# Shaping a minibinder for a flavin reductase-like protein

The target is a flavin reductase-like domain-containing protein from Euryarchaeota, or possibly one domain of it: MRFYQLHPQVVVLIGTATEEKENFMPAAWASPLSFKPPLFGVAISPKRYTYNAILASEEFTVNYCTLEMADIVARTGEVSGRVVNKKEKFNIKTRRGEVVKAPVVEGCYAHLECKLKDYFEVGDHFLFVGEVLKFSHDLKDLKPLIYLWEDTYTTISDVRILKPREK

The starting design is an 82-residue minibinder: GKEEFKEAFRSLMKGFRNFAFSTDPETQEIADEKLNELDVAFFGRFQKNPDLSPEEKEKILKEIIKKIKELIKLMIKALKKK

In silico complex, binder last:
Amino acid sequence: MRFYQLHPQVVVLIGTATEEKENFMPAAWASPLSFKPPLFGVAISPKRYTYNAILASEEFTVNYCTLEMADIVARTGEVSGRVVNKKEKFNIKTRRGEVVKAPVVEGCYAHLECKLKDYFEVGDHFLFVGEVLKFSHDLKDLKPLIYLWEDTYTTISDVRILKPREK
Amino acid sequence: GKEEFKEAFRSLMKGFRNFAFSTDPETQEIADEKLNELDVAFFGRFQKNPDLSPEEKEKILKEIIKKIKELIKLMIKALKKK
């Protein structure tokens, strides 16, 4: 087992649109980076269709997946958007973003709409840094999709609610 | 300056990418590969290495220019197909 295979990670779908089509790429190497300005980062290989789609449009969405979406996530990760229209092939229900042209995936528990701020080479990936223009969520009955390893997924179980620290 | 040069490169690559998405799938695949190599050459070799001699910088820039010329030829060929 390699060091990058060990960690449970939340899975998102990165949504992009070019004039030709919408595309979705699963990503686990993604995180908030900054409060002010509000920034979100995702590591993307130059070998991925999404790499070029983000650089062409300079917009993307981040769609926080539920456990029920594990099959869609796995299937979208097996094929390239270069050769497949993933929305059509996997019957992914989408709506247009409120402030970006990139699509938002219905059924997710949260969405970010991002404008590309910058991107940086980090080893064999580029870190794409998006400014978060819109955030929406519905956390009722939350079952986030969590990637473990080798097509194995889980979600949360026990929840502990602690007293808030000083506000 | 250095930031202005980076923004000019990004803008140029964006233009090529938008055009490539309007071409046939075979042309787009070739263009995407060349564009991604340019990103690696620019960010990985040219911009990140402070120890480059003037001769080394010139050599890398010539490689970048050659790849851009190849992209232009590919785009002209794609326009003639339309």
């Amino acid at each position: 087992m390699r060091f990058y295979q060990l960690h449970p990670q939340v899975v998102v779908l990165i949504g992009t649109a070019t004039e030709e089509k919408e595309n979705f790429m699963p990503a686990a190497w993604a995180s908030p980076l900054s409060f002010k300005p509000p920034l979100f980062g995702v590591a993307i290989s130059p070998k991925r269709y999404t790499y070029n789609a983000i650089l062409a449009s300079e917009e993307f969405t981040v769609n926080y997946c539920t456990l029920e979406m594990a099959d869609i996530v796995a299937r979208t990760g097996e094929v390239s958007g270069r050769v497949v229209n993933k929305k059509e092939k996997f019957n992914i229900k989408t709506r247009r973003g409120e402030v970006v042209k990139a699509p938002v995936v219905e059924g997710c528990y949260a969405h970010l709409e991002c404008k590309l701020k910058d991107y940086f080479e980090v080893g064999d990936h580029f870190l794409f840094v998006g400014e978060v223009l819109k955030f929406s969520h519905d956390l009722k009955d939350l079952k986030p999709l969590i990637y473990l390893w080798e097509d194995t997924y889980t979600t949360i179980s026990d929840v502990r609610i602690l007293k808030p620290r000083e506000k | 300056g250095k930031e202005e040069f980076k923004e000019a490169f990004r803008s140029l690559m964006k233009g090529f990418r938008n055009f490539a998405f309007s071409t046939d799938p075979e042309t787009q695949e070739i263009a995407d590969e060349k564009l991604n190599e340019l990103d690696v050459a620019f960010f990985g070799r040219f911009q990140k290495n402070p120890d480059l001699s003037p001769e080394e910088k010139e050599k890398i820039l010539k490689e970048i220019i050659k790849k851009i010329k190849e992209l232009i030829k590919l785009m002209i060929k794609a326009l003639k197909k339309k």

Two binder helices meet the site. Helix 1 runs from the target strand carrying Leu116 to Tyr119, past the loop residue Glu58, to the target helix bearing Tyr49 to Ala56. Helix 2 reaches target Arg82, Asn52, Pro46, Tyr51, Tyr119, Glu121 and Phe126.

All structures and binding outcomes here are computed, and none has been checked by experiment. Each variant is made from, and compared with, the working design, meaning the best one so far.

## Around the target helix and its neighbouring strand

Q: Binder Arg17, in helix 1, hydrogen-bonds to target Asn52 and rests against Asn52, Leu55 and Ala56. What does R17W do?

A: Predicted binding is much weaker, and the variant cannot be placed reliably on the target. A rigid indole probably cannot copy arginine's combination of flexible stem and polar tip. Arg17 stays.

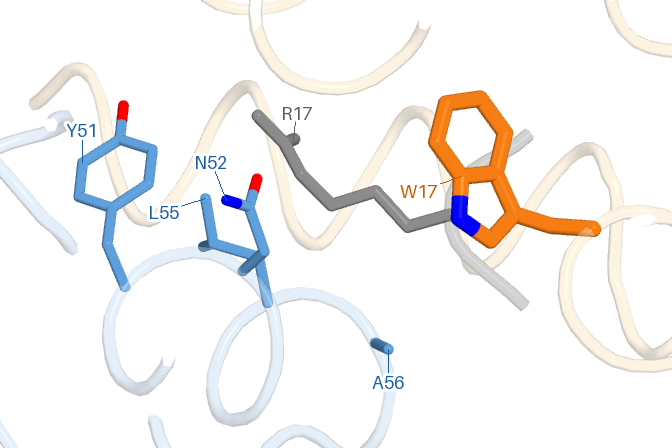
R17W laid onto the earlier pose, with the old side chain gray, the new one orange, and target Tyr51, Asn52, Leu55 and Ala56 blue. Each close-up shows one of several predicted models, with close polar atoms joined by dashes; some don't hold up in repeat predictions, and the text doesn't count them.

Q: Binder Arg10, in helix 1, forms a salt bridge with target Glu58, hydrogen-bonds to the backbone of Leu116 and Lys117, and touches Leu116 and Tyr119. Binder Glu29, in helix 2, touches target Arg82. How does R10F with E29D fare?

A: The pair is predicted to be harmful and is dropped. Phe10 lies against target Glu58, Leu116 and Tyr119 without any polar bonds, while Asp29 gains a salt bridge to target Arg82. Losing arginine's bonds may outweigh that gain, though neither substitution is isolated.

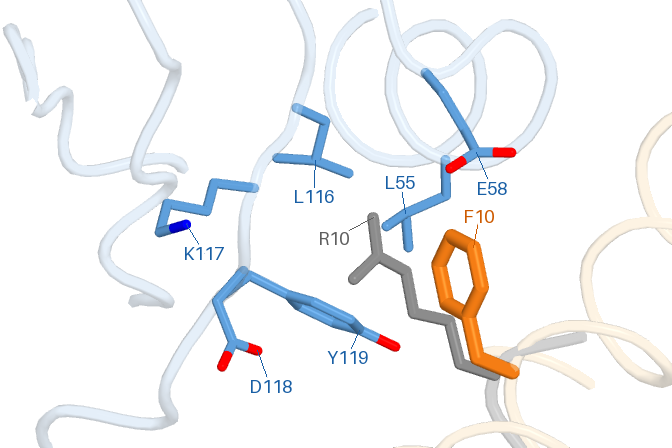
R10F among target Leu55, Glu58, Leu116, Lys117, Asp118 and Tyr119.

Q: Binder Phe43, in helix 2, sits against target Tyr119 and Phe126, and binder Arg17 against the target helix. What if R17W comes with F43H?

A: Predicted binding falls sharply, so neither is kept. No dependable bound arrangement emerges, which R17W alone could explain.

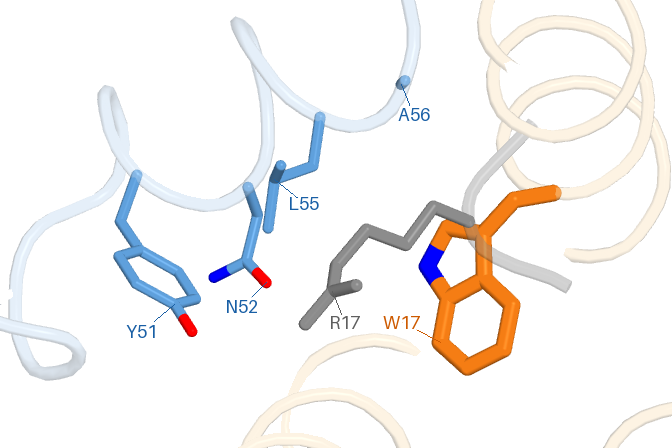
R17W laid onto the earlier pose, beside target Tyr51, Asn52, Leu55 and Ala56.

Q: Binder Phe21, in helix 1, nestles among target Thr18, Tyr49, Asn52, Ala53 and Ala56. What follows from F21V?

A: The substitution is predicted to be very harmful, leaving the binder's position uncertain. Valine is probably too short to fill the ring's space, and Phe21 remains.

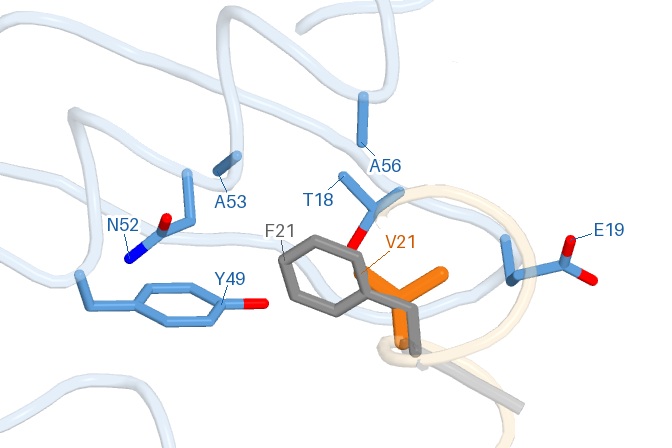
F21V with target Thr18, Glu19, Tyr49, Asn52, Ala53 and Ala56.

## Along binder helix 2

Q: Binder Asp32 touches target Asn52 and forms a salt bridge with Arg82, while binder Gln47 has no consistent partner. What do D32L and Q47N do together?

A: Predicted binding is stronger, and both enter the working design. Leu32 still touches target Asn52, Asn47 finds no lasting contact, and binder positions 29 and 32 both lose target Arg82. Leucine may help by favoring a helix and shedding water more easily than aspartate, but the contacts do not explain the gain, and neither substitution can be credited alone.

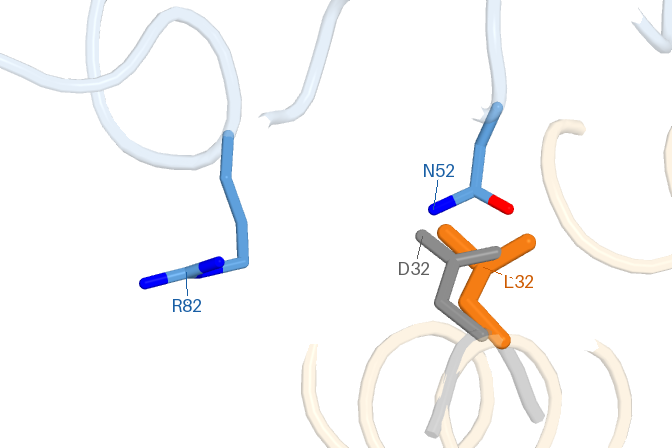
D32L near target Asn52 and Arg82.

Q: Binder Phe43 meets the rings of target Tyr119 and Phe126. How does F43H fare by itself?

A: It is predicted to be harmless, but brings no gain and is not adopted. His43 keeps both neighbours and hydrogen-bonds to target Tyr119. Elsewhere, binder Asp39 gains contact with that tyrosine, binder Arg10 loses it, and binder Asn36 stops resting on target Pro46. These changes may cancel out.

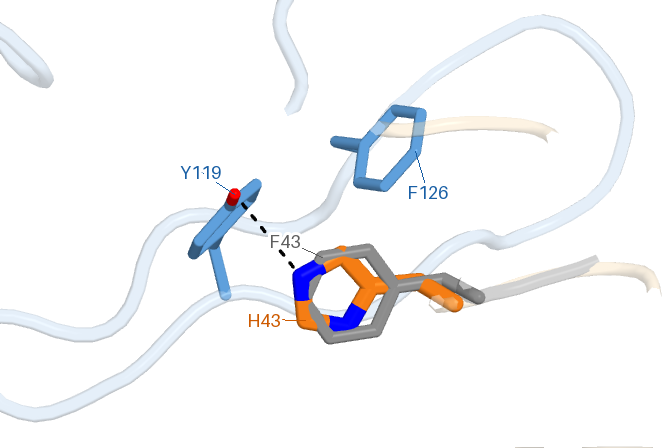
F43H beside target Tyr119 and Phe126.

Q: The backbone of binder Gly44 hydrogen-bonds to target Glu121. What happens with G44H?

A: Predicted binding is about the same, and the working design is unchanged. His44 only grazes target Glu121, suggesting that the backbone bond is dispensable.

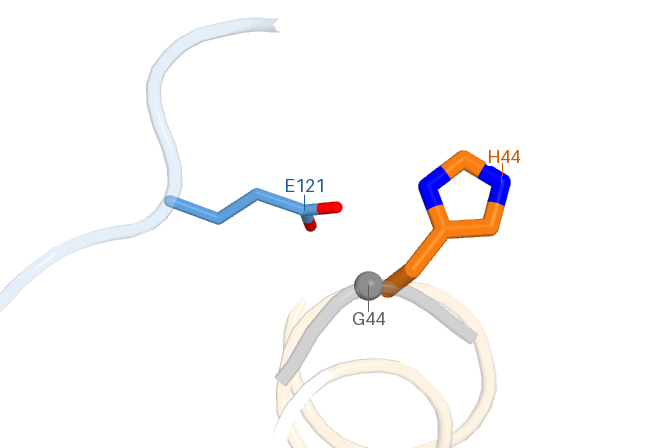
G44H near target Glu121.

Q: Binder Asp39 hydrogen-bonds to target Tyr51. What is the effect of D39M?

A: The variant has much weaker predicted binding and is set aside. Its placement is unreliable, plausibly because methionine is a poor replacement for a carboxylate as partner to the tyrosine hydroxyl.

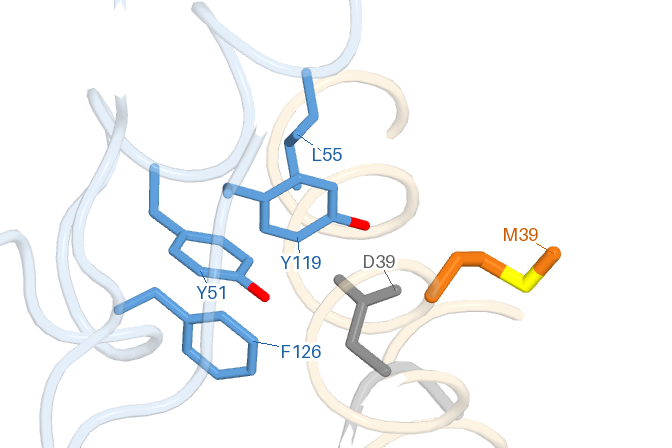
D39M laid onto the earlier pose, with target Tyr51, Leu55, Tyr119 and Phe126.

## The basic residues of binder helix 1

Q: Binder Lys14 lies against target Ala56 and Glu58, forming a salt bridge with the latter. What does K14Y bring?

A: It is predicted to be very harmful, so Lys14 stays. Tyr14 touches the same residues but has no charge to pair. Binder Arg10 also switches its salt bridge from target Glu58 to Asp118 and loses its hold on Leu116, so the substitution seems to disturb a shared network.

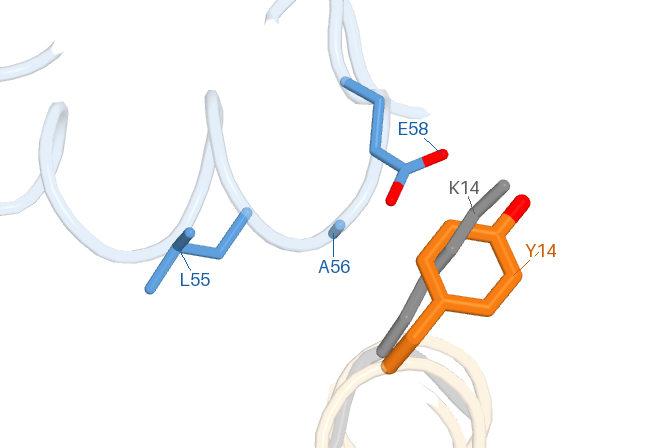
K14Y with target Leu55, Ala56 and Glu58.

Q: Binder Arg10 links target Glu58 with the nearby strand, and binder Arg17 lies across target Asn52, Leu55 and Ala56. What about R10F with R17V?

A: Predicted binding is far weaker, and both arginines are retained. The variant gives no trustworthy complex. Neither new side chain can hydrogen-bond, a likely cause, though their shares cannot be separated.

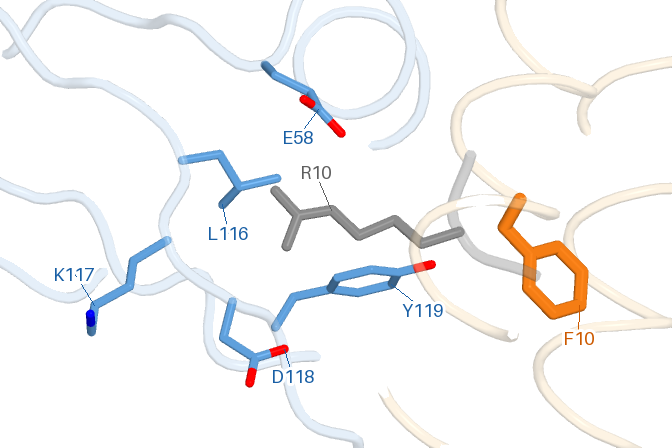
R10F laid onto the earlier pose, among target Glu58, Leu116, Lys117, Asp118 and Tyr119.

Q: Binder Lys14 pairs with target Glu58, and binder Arg17 bonds to target Asn52. How does K14E with R17A fare?

A: This pair is predicted to be very harmful and is discarded. No clear binding position emerges. Glu14 may repel target Glu58, and Ala17 probably leaves part of the target helix uncovered; either or both could be responsible.

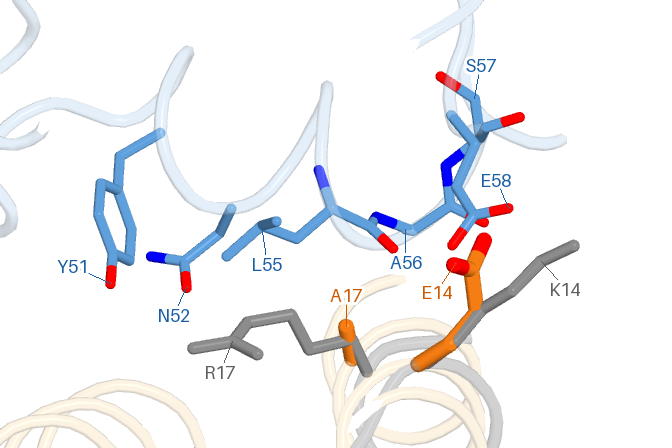
R17A and K14E laid onto the earlier pose, with target Tyr51, Asn52, Leu55, Ala56, Ser57 and Glu58.

## Near target Glu121 and Asn52

Q: Binder Gly44 still offers its backbone to target Glu121. What does G44S do?

A: It is predicted to be helpful and joins the working design. Ser44 hardly contacts target Glu121. Elsewhere, hydrogen bonds appear from binder Lys6 to the backbone of target Tyr119 and from binder Asn36 to target Asn52, while binder Glu7 approaches the like-charged target Asp118. Since histidine brings no gain here, a small replacement for glycine may steady the helix or seat it better; the local contacts do not settle this.

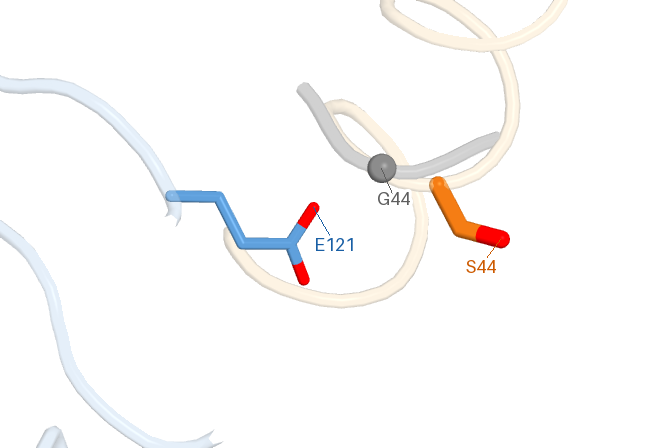
G44S near target Glu121.

Q: Binder Leu32 rests against target Asn52. What happens with L32Y?

A: Predicted binding is much weaker, so leucine stays. Tyr32 still touches target Asn52, but the new hydrogen bonds of binder Lys6 and Asn36 disappear, and binder Asp39 engages target Tyr119. The bulkier ring may shift how the binder sits.

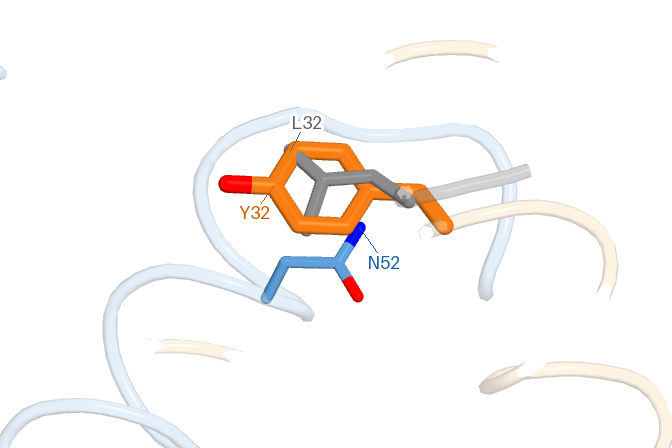
L32Y beside target Asn52.

Q: Binder Phe21 spans target Thr18 and the helix from Tyr49 to Ala56. What is the result of F21I?

A: A large drop in predicted binding rules it out. Ile21 touches only target Thr18 and Glu20, and binder Arg17 loses target Ala56. Like valine, isoleucine is hydrophobic but apparently lacks the ring's reach and shape.

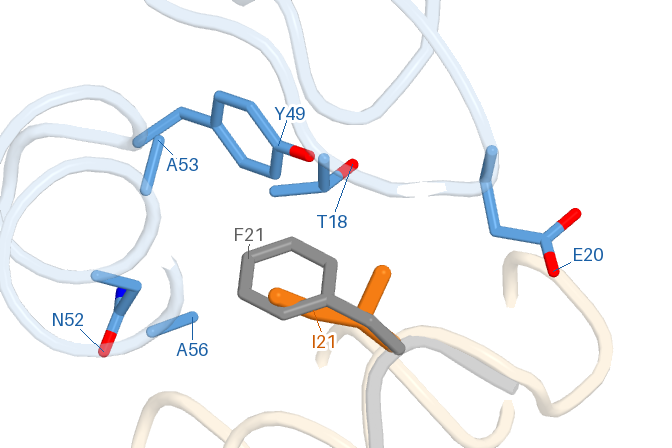
F21I with target Thr18, Glu20, Tyr49, Asn52, Ala53 and Ala56.

Q: Binder Arg17 and Phe21 both contact target Asn52 and Ala56. What comes of R17W with F21M?

A: The combination is predicted to be very harmful and is not kept. The binder's placement is uncertain, as with R17W alone, so little can be learned about methionine.

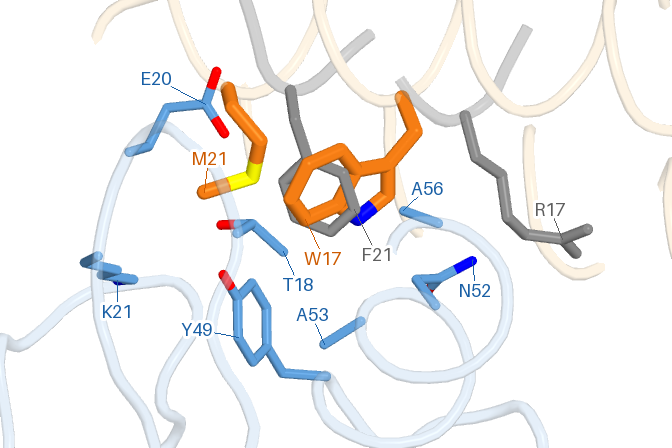
R17W and F21M with target Thr18, Glu20, Lys21, Tyr49, Asn52, Ala53 and Ala56.

## The target loops at Pro46 and Glu19

Q: Binder Asn36, in helix 2, touches target Pro46 and Tyr51 and hydrogen-bonds to Asn52 and the Pro46 backbone. What does N36T do?

A: Predicted binding is stronger, and the substitution is carried forward. Thr36 still touches target Pro46 and bonds to Asn52, but gives up Tyr51 and the backbone bond. Binder Lys6 now also leans on target Tyr119. The compact hydroxyl-bearing side chain may fit more comfortably, although the contacts do not clearly account for the gain.

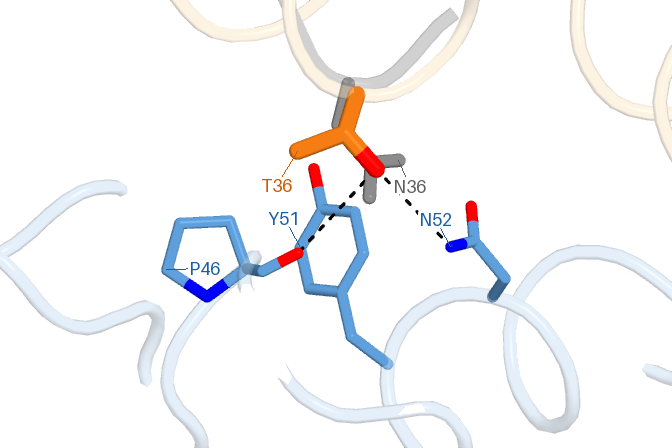
N36T among target Pro46, Tyr51 and Asn52.

Q: Binder Ser22, in helix 1, only brushes target Glu19. How does S22K fare?

A: It is predicted to be harmful, so serine remains. Lys22 forms a salt bridge with target Glu19. Meanwhile binder Lys6 loses its hold on target Tyr119, which gains a hydrogen bond to binder Asp39. A peripheral charge pair may not repay that rearrangement.

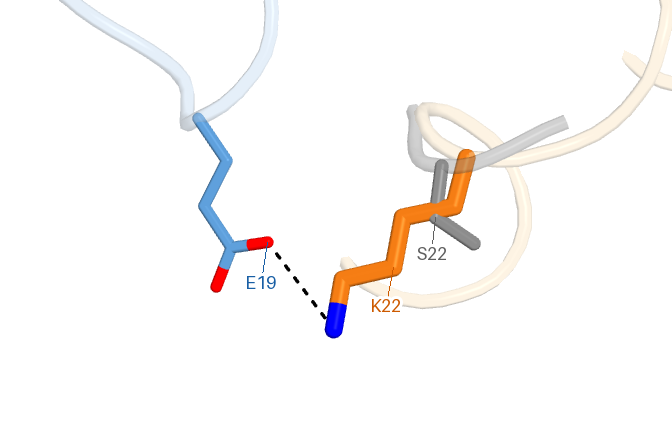
S22K beside target Glu19.

Q: Binder Ser22 lies near target Glu19, and binder Phe43 now touches target Tyr119, Glu121 and Phe126. What about S22K with F43H?

A: Predicted binding is weaker, and neither is adopted. Lys22 again pairs with target Glu19, while His43 keeps target Tyr119 and Phe126 but loses Glu121. Binder Thr36 gains target Tyr51, and binder Asp39 engages target Tyr119 as binder Lys6 releases it. The resemblance to S22K alone suggests that lysine could account for the decline.

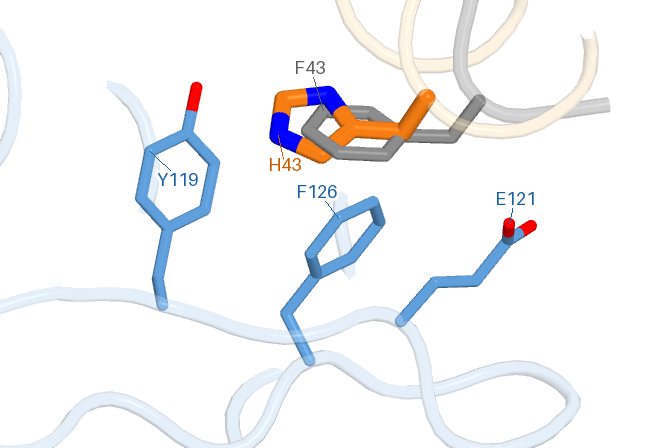
F43H with target Tyr119, Glu121 and Phe126.

## The whole interface

The best design carries D32L, N36T, G44S and Q47N. Its predicted binding is much stronger than that of the start, and its interface is modelled with confidence, now including a hydrogen bond from binder Asn47 to target Glu121.

Its sequence is: GKEEFKEAFRSLMKGFRNFAFSTDPETQEIALEKLTELDVAFFSRFNKNPDLSPEEKEKILKEIIKKIKELIKLMIKALKKK

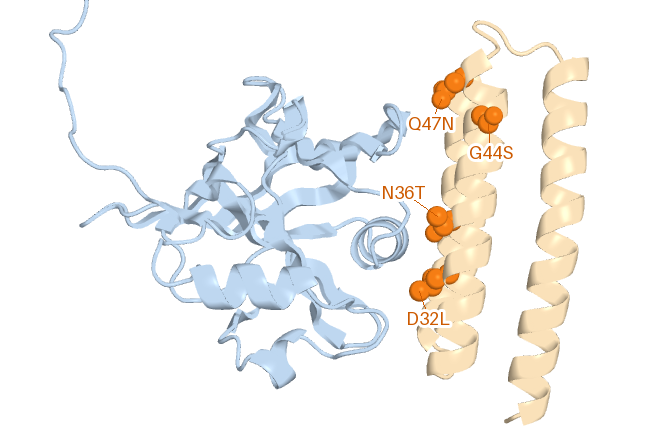
The final complex, with the target pale blue, the binder pale orange, and side chains that differ from the start as orange spheres.

On binder helix 1, the predictions favor Arg10 and Lys14 beside target Glu58, with Arg10 also bonding to the strand backbone and binder Lys6 pairing with target Asp118. Against the target helix they favor a long, polar-tipped arginine at 17 and a phenylalanine ring at 21. Binder Asn18 also bonds to the backbone of target Ala56, though neither it nor Lys6 is varied.

On helix 2, they favor aspartate at 39 for target Tyr51, threonine at 36 and serine at 44, along with Leu32 and Asn47, whose benefit is shown only as a pair. Position 43 accommodates either phenylalanine or histidine against target Tyr119 and Phe126.

The predictions argue against branched aliphatic residues at binder position 21, tryptophan at 17, tyrosine at 14 or 32, methionine at 39 and lysine at 22. Replacing Arg10 also looks unfavorable, though it is tried only in combinations. Overall, they favor preserving the charge pairs at target Glu58 and the fit against the target helix over adding salt bridges at the rim.